Tuning a minibinder against an HPt domain protein

The target is an HPt domain-containing protein from a Crocinitomicaceae bacterium, and the starting design is a 72-residue minibinder with four helices.

Target sequence: MSGNDQEFINEFLQLFIKNNREYLKEMNQAFELKNWAQVKFCAHKIKPSIMVIHAEALNQPILDLNEFAGKQENLEKIPSLMGLLNTKLPVIFNALKDEIK

Starting binder sequence: SPLEGFYKKLVEEGIVSEKDAEEIKGKFLDAAKNPDEASPEELREAIEFVEKLLEESPSESLRLMLEYLKSA

Structure prediction before any mutation:
């Protein structure tokens, strides 16, 4: 049981990190191209992961990013939201990586 | 508990408050690891997250874990 528990945790964290790192990369590419529909999609895919780990400081930023890109409103605020995610998500990924045995 | 070190780092980085970290630390993965000790809500959250991961990335070990969680 204990070996299976650690294998489960490791795979959990590996997939969490992999999937969200890829969505963040795709979102940055979409932002550079002003592809707001794709920015919205990537934010939508990242949002559940922020919520499940209770990264509370990112709750409103990810919701705002999804809404602003989706409605194409407050677009001038998107660069700072992207900057915050590009700063804080790697911190989360690295902290989770340290939990992999 | 799993992830205690993780939330300590998140508090240091201002991503989670100290209060929230004390209330949250390890609950999700603790429930996934020890379902007999988890509340019904903790089990539901663990099941939903594993289902999300499987939708995006097939994994035999996560599929078996999902079956285990649902049997608790």
């Amino acid at each position: 049981m204990s070996g299976n528990d650690q294998e489960f945790i490791n795979e959990f964290l590996q997939l969490f990190i992999k999937n969200n790192r890829e969505y963040l990369k795709e979102m940055n590419q979409a932002f550079e191209l002003k592809n707001w529909a794709q920015v919205k999609f990537c934010a939508h895919k990242i949002k559940p992961s922020i919520m499940v780990i209770h990264a509370e400081a990112l709750n409103q930023p990810i919701l705002d990013l999804n809404e602003f890109a989706g409605k194409q409103e407050n677009l001038e605020k998107i660069p700072s939201l992207m900057g915050l995610l590009n700063t804080k998500l790697p911190v989360i990924f690295n902290a989770l990586k340290d939990e992999i045995k | 508990s799993p992830l205690e070190g993780f939330y300590k780092k998140l508090v240091e980085e201002g991503i989670v408050s100290e209060k929230d970290a004390e209330e949250i630390k390890g609950k999700f993965l603790d429930a996934a690891k020890n379902p007999d000790e988890a509340s019904p809500e903790e089990l539901r959250e663990a099941i939903e997250f594993v289902e999300k991961l499987l939708e995006e990335s097939p994994s035999e070990s996560l599929r078996l874990m999902l079956e285990y969680l649902k049997s608790a």

All structures here are computed, and each outcome comes from comparing predicted interfaces, with nothing measured.

The binder's first helix lays Phe6 and Leu10 against a hydrophobic patch around target Ile92, and Ile15 in the following loop joins them. Its other helices cover the target's N-terminal helix, where binder Phe28, Leu29, Phe49, Leu53 and Leu62 gather around target Phe12. Each variant is compared with the reference, the best design so far, which is initially this one.

1. Would a variant with Phe6Trp and Leu62Met outcompete the reference for the target? No, it is predicted to lose, and the model cannot place it confidently. Binder Phe6 nestles among target Ile53, Ile92, Ala95 and Leu96, while Leu62 rests on target Phe8, Phe12 and Leu15. A bulkier ring or a more flexible chain may spoil these fits, but either substitution could be responsible.

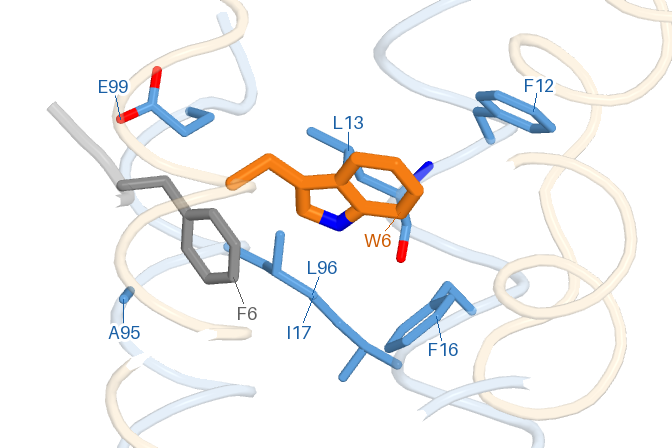
Phe6Trp, overlaid on the reference pose near target Ala95, Leu96 and Glu99, with the old side chain gray, the new one orange and target residues blue. Each close-up shows one of several predicted models, with close polar atoms joined by dashes; the description keeps to bonds found in a majority of the models.

2. Do Glu13Ser and Ser61His bring about stronger binding? No, predicted binding roughly matches the reference. Serine at binder position 13 gives up contact with target Val91 but keeps the hydrogen bond to target Lys88, which uses the binder's backbone. His61 preserves serine's hydrogen bond to target Glu11 and also reaches target Glu7. With both bonds intact, little may have changed, and the reference stays.

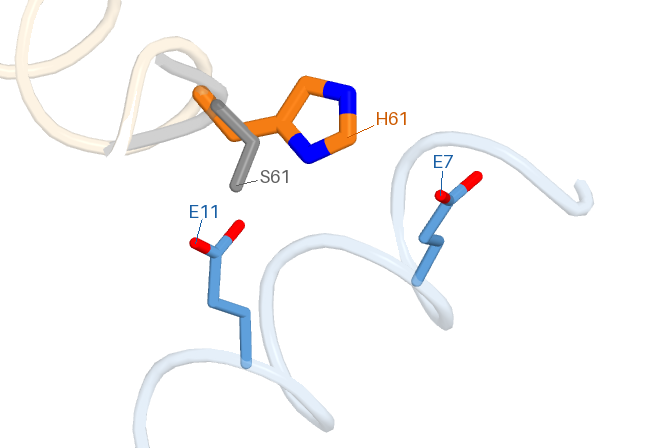
Ser61His beside target Glu7 and Glu11.

3. Would Glu13Lys with Leu29Met be a step backward for this binder? Yes, modelled binding worsens, and no reliable pose emerges. The first substitution puts a positive charge near target Lys88, where repulsion is possible. The second replaces a branched leucine lying against target Phe12 with a floppier side chain. Their effects cannot be separated.

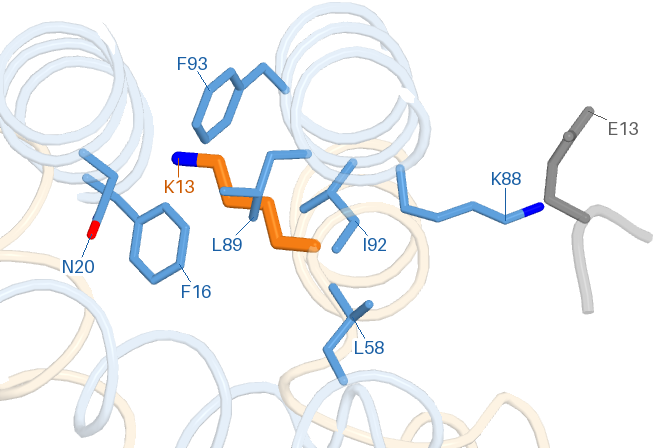
Glu13Lys, overlaid on the reference pose near target Lys88, Leu89 and Ile92.

4. Is Lys33Phe expected to increase affinity? No, little change is expected. Lys33, in the binder's second helix, lies against target Asp5 and Ile9, and phenylalanine adds target Phe8 to these. Elsewhere, binder Leu3 leaves target Glu99 and binder Lys52 leaves target Pro48, perhaps cancelling the gain. The substitution is not kept.

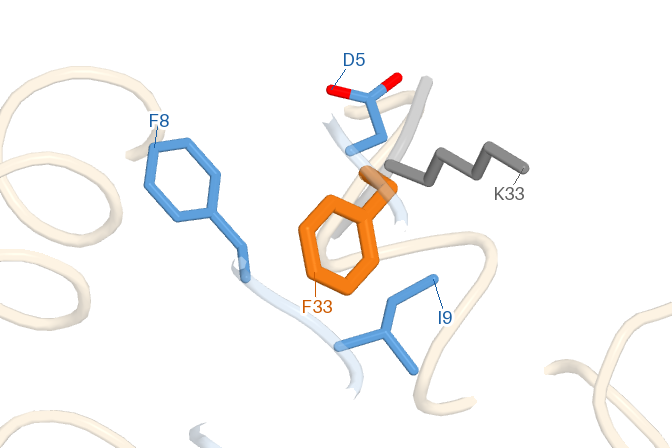
Lys33Phe with target Asp5, Phe8 and Ile9.

5. How does binding fare with Leu3Lys and Leu10Phe? It is predicted to be impaired, with the binder's placement left uncertain. In the reference's first helix, Leu3 touches target Glu99 and Leu10 touches target Ile92. Lysine could in principle pair with that glutamate, but losing a leucine there, or crowding Ile92 with a ring, may cost more.

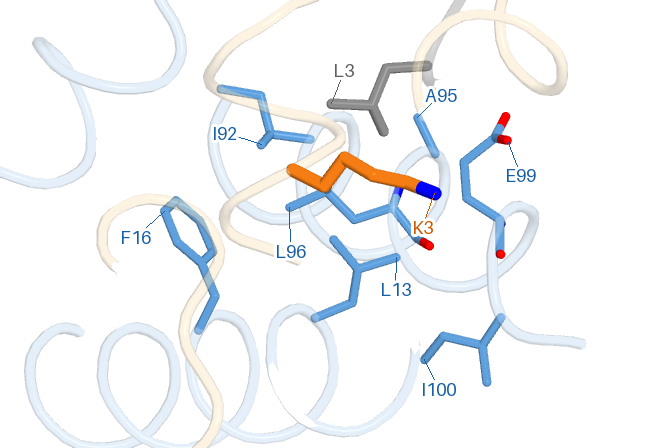
Leu3Lys, overlaid on the reference pose near target Leu96, Glu99 and Ile100.

6. Would the Asp36Lys variant outcompete the reference? Plausibly not; they look evenly matched in the prediction. Position 36 lies in a binder loop, and neither side chain makes lasting contact with the target, which may explain why reversing the charge does so little here. The reference is unchanged.

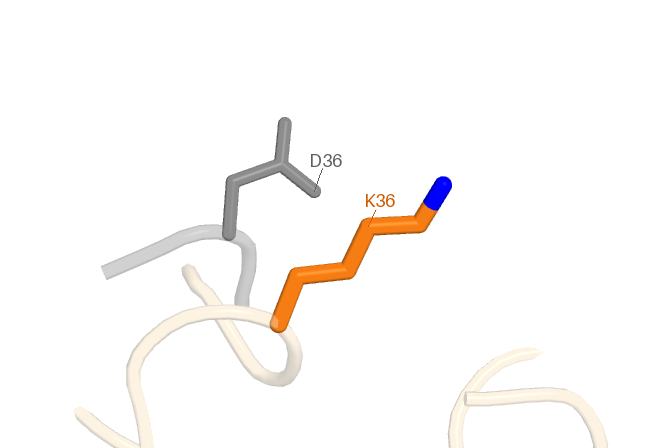
Asp36Lys, with no target residue near enough to be drawn.

7. Do Leu3Arg and Leu10Thr bring about stronger binding? No, computed binding weakens, and the model settles on no dependable arrangement. Threonine offers target Ile92 less hydrophobic surface than leucine does, while arginine brings a charge toward target Glu99. Both variants that replace this pair of leucines lose, suggesting that at least one matters, without showing which.

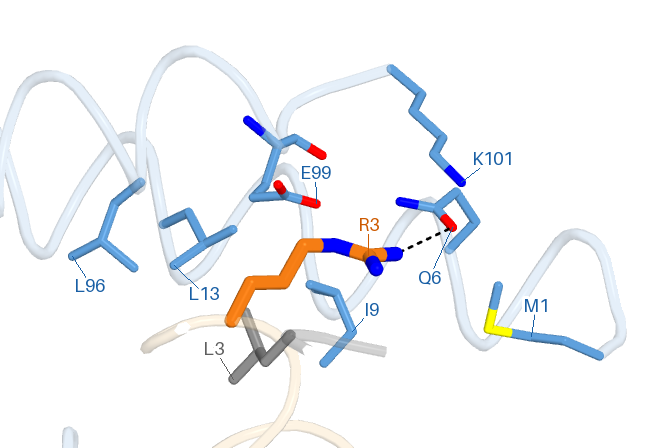
Leu3Arg with nearby target residues, including Leu96, Glu99 and Lys101.

8. Would Gly5Ala be a step backward? Yes, predicted binding worsens, and the pose becomes doubtful. Gly5, in the binder's first helix, only grazes target Glu99, and alanine usually suits a helix well. The added methyl group might lack room, but the contacts do not explain the result.

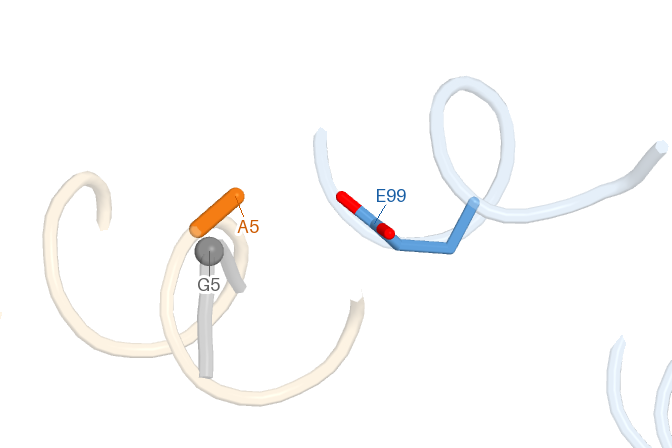
Gly5Ala next to target Glu99.

9. Is Leu62Arg expected to increase affinity? No, a decrease is expected, and the complex is no longer modelled with confidence. Leu62, in the binder's fourth helix, sits among target Phe8, Glu11, Phe12 and Leu15. Although Glu11 offers an opposite charge, the site is mostly nonpolar and probably makes a poor home for arginine. A preference for leucine would also fit the earlier loss involving methionine.

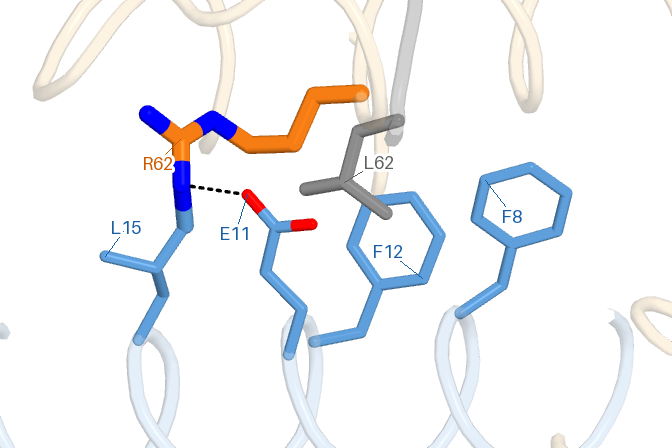
Leu62Arg among target Phe8, Glu11, Phe12 and Leu15.

10. How does binding fare with Lys33Phe and Asp36Lys together? It is predicted to improve greatly, and this variant becomes the reference. The binder shifts on the target, and Phe33 lies against target Phe8, Ile9 and Phe12, where lysine reached Asp5 and Ile9. Binder Phe49 picks up target Met51 and His54, while binder Phe28 and Leu29 leave target Phe12, and Leu10 leaves target Ile92. Lys36 still has no stable partner. Neither substitution helps alone, so the gain seems to need both, perhaps through a pose that seats the ring better, though the contacts leave lysine's role unexplained.

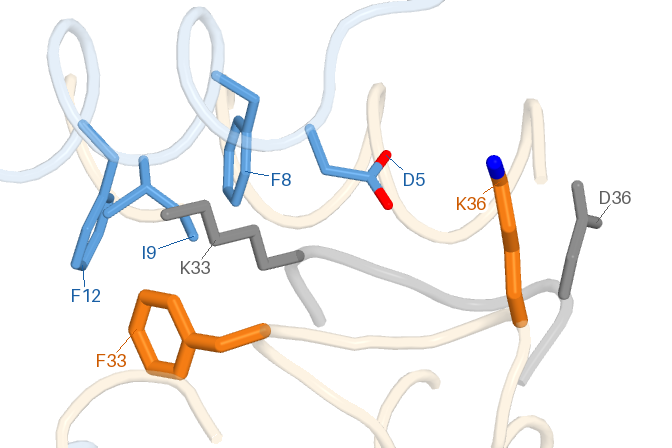
Lys33Phe and Asp36Lys, with the old binder overlaid on the new pose and target Asp5, Phe8, Ile9 and Phe12 drawn.

11. Would a variant with Ser59Asn and Tyr68Arg outcompete this reference? Yes, the prediction favors it, and both substitutions are carried forward. In the binder's fourth helix, Tyr68 lies against target Asp5 and Phe8 and hydrogen-bonds to Asp5. Arginine keeps both neighbors and forms a salt bridge with the aspartate. In the binder's loop, Ser59 has no steady partner, and Asn59 merely brushes target Lys45, Pro48 and Ser49. Binder Leu29 and Ala32 also regain target Phe12 and Phe8, respectively. The salt bridge is an attractive explanation, but neither substitution is tested alone.

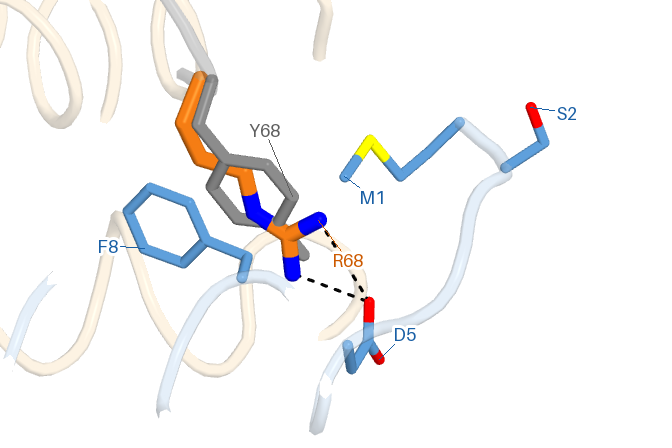
Tyr68Arg near target Met1, Ser2, Asp5 and Phe8.

12. Do Tyr7Phe and Ser61Val bring about stronger binding? No, modelled binding stays about level, and neither is kept. Without its hydroxyl, binder residue 7 trades a hydrogen bond to the backbone of target Ile53 for packing against Ile53 and His54. In the shifted pose, binder Ser61 faces target Phe12, Leu15 and Phe16, and valine touches the same residues. Both exchanges appear tolerable, unless their effects offset each other.

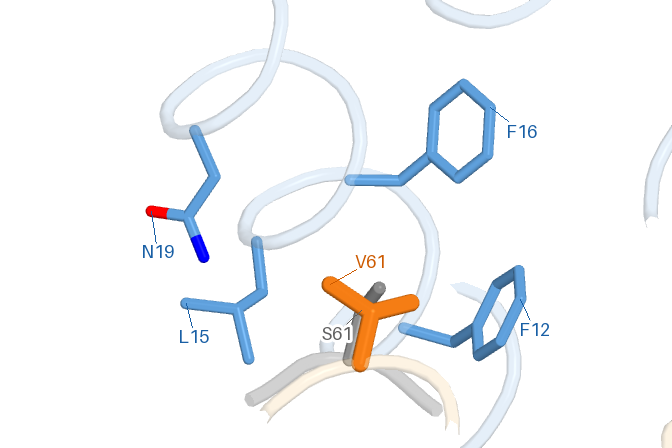
Ser61Val facing target Phe12, Leu15, Phe16 and Asn19.

13. Would Ser61Asn be a step backward? Yes, predicted binding worsens. Asparagine keeps serine's neighbors and adds hydrogen bonds to the backbone of target Phe12 and Phe16. However, binder Leu29, Ala32 and Leu53 lose their respective contacts with target Phe12, Phe8 and Pro48. In this pose, the hydrophobic site may accept compact serine or valine more readily than a larger polar amide, so extra hydrogen bonds need not mean a better interface.

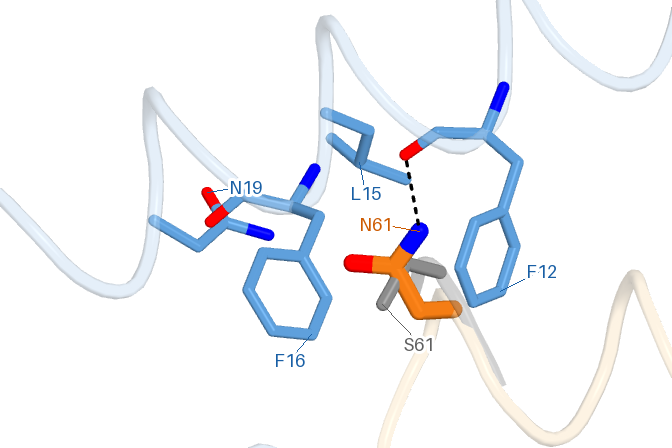
Ser61Asn facing target Phe12, Leu15, Phe16 and Asn19.

14. Is Leu53Trp expected to increase affinity? No, a large decrease is expected. Leu53, in the binder's third helix, rests on target Pro48, whereas tryptophan lies against target Phe12, Leu15, Phe16 and Asn19 in an altered pose. Binder Phe33 and Ala32 come away from target Phe8, and binder Leu29 from target Phe12. The large ring seems to win its own contacts by displacing the rest of the binder.

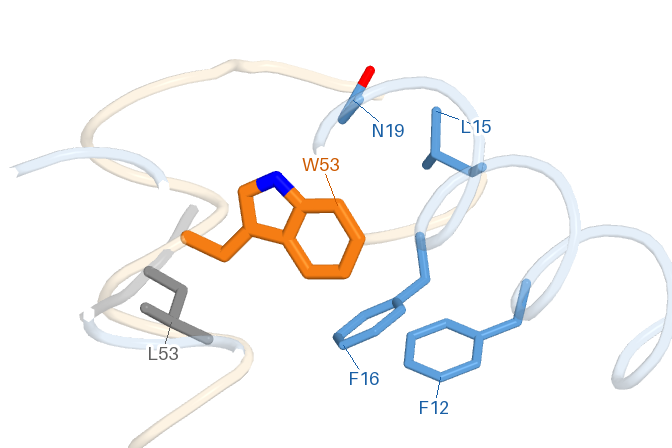
Leu53Trp, with the old binder overlaid on the new pose and target Phe12, Leu15, Phe16 and Asn19 drawn.

15. How does binding fare with Glu13Ser and Arg68Phe? It is predicted to be impaired. Binder Ser13 again keeps the backbone hydrogen bond to target Lys88 and loses target Val91. Binder Phe68 still touches target Asp5 and Phe8 but cannot form the salt bridge. Since Glu13Ser appears earlier in an evenly matched variant, the lost charge is the likelier cause, although that comparison involves another pose and a second substitution.

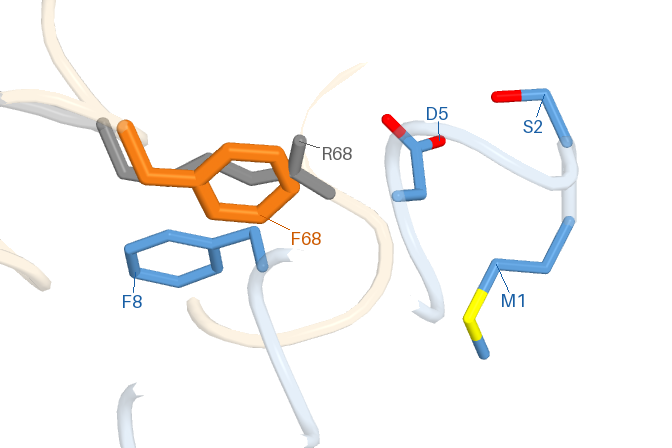
Arg68Phe near target Met1, Ser2, Asp5 and Phe8.

16. Would the Ile24Gly variant outcompete the reference? Yes, it is predicted to, and it becomes the new reference. Ile24, in the binder's second helix, presses against target His54, which glycine hardly reaches. A backbone hydrogen bond between binder Ile15 and target Glu56 also disappears. Removing the side chain might relieve crowding, but the contacts alone do not account for the gain.

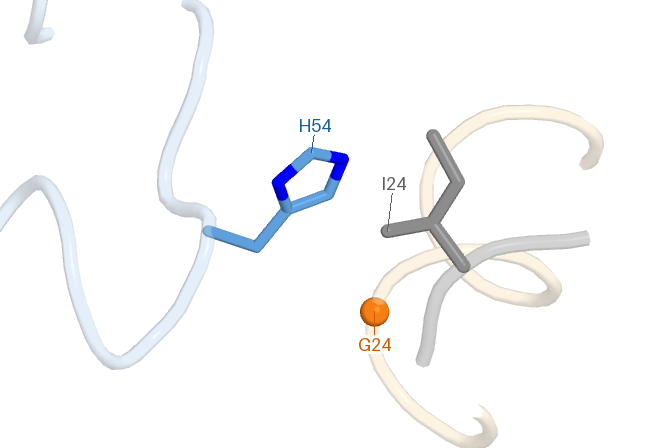
Ile24Gly beside target His54.

The best design overall carries Ile24Gly, Lys33Phe, Asp36Lys, Ser59Asn and Tyr68Arg. Its interface is modelled with confidence, and its predicted binding is far better than that of the starting design.

Final binder sequence: SPLEGFYKKLVEEGIVSEKDAEEGKGKFLDAAFNPKEASPEELREAIEFVEKLLEESPNESLRLMLERLKSA

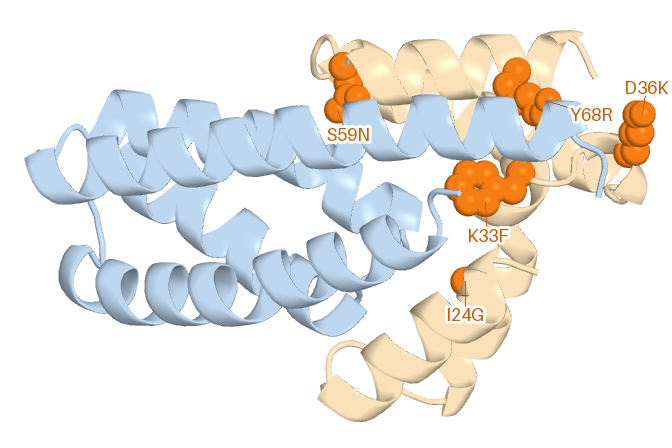
The final complex, with the target pale blue, the binder pale orange and the side chains that differ from the start shown as orange spheres.

For this target, the predictions favor hydrophobic cover on two patches. Around target Ile92, Ala95 and Leu96, binder Phe6, Leu10 and Ile15 supply it, backed by hydrogen bonds to target Lys88 and Ala57. Along the target's N-terminal helix, the favored arrangement puts Phe33 on target Phe8 and Phe12, accompanied by Lys36 away from the interface, with Leu29 and Met65 also touching Phe12. Binder Phe49, Leu53 and Leu62 cover the stretch between the patches, around target Pro48, Met51 and Val52.

The predictions also favor a compact side chain at binder position 61, glycine at 5 and 24, and probably a positive charge at 68 facing target Asp5. They argue against tryptophan at 53, asparagine at 61 and, as tested in the starting pose, arginine at 62 or replacing Leu3 and Leu10 together.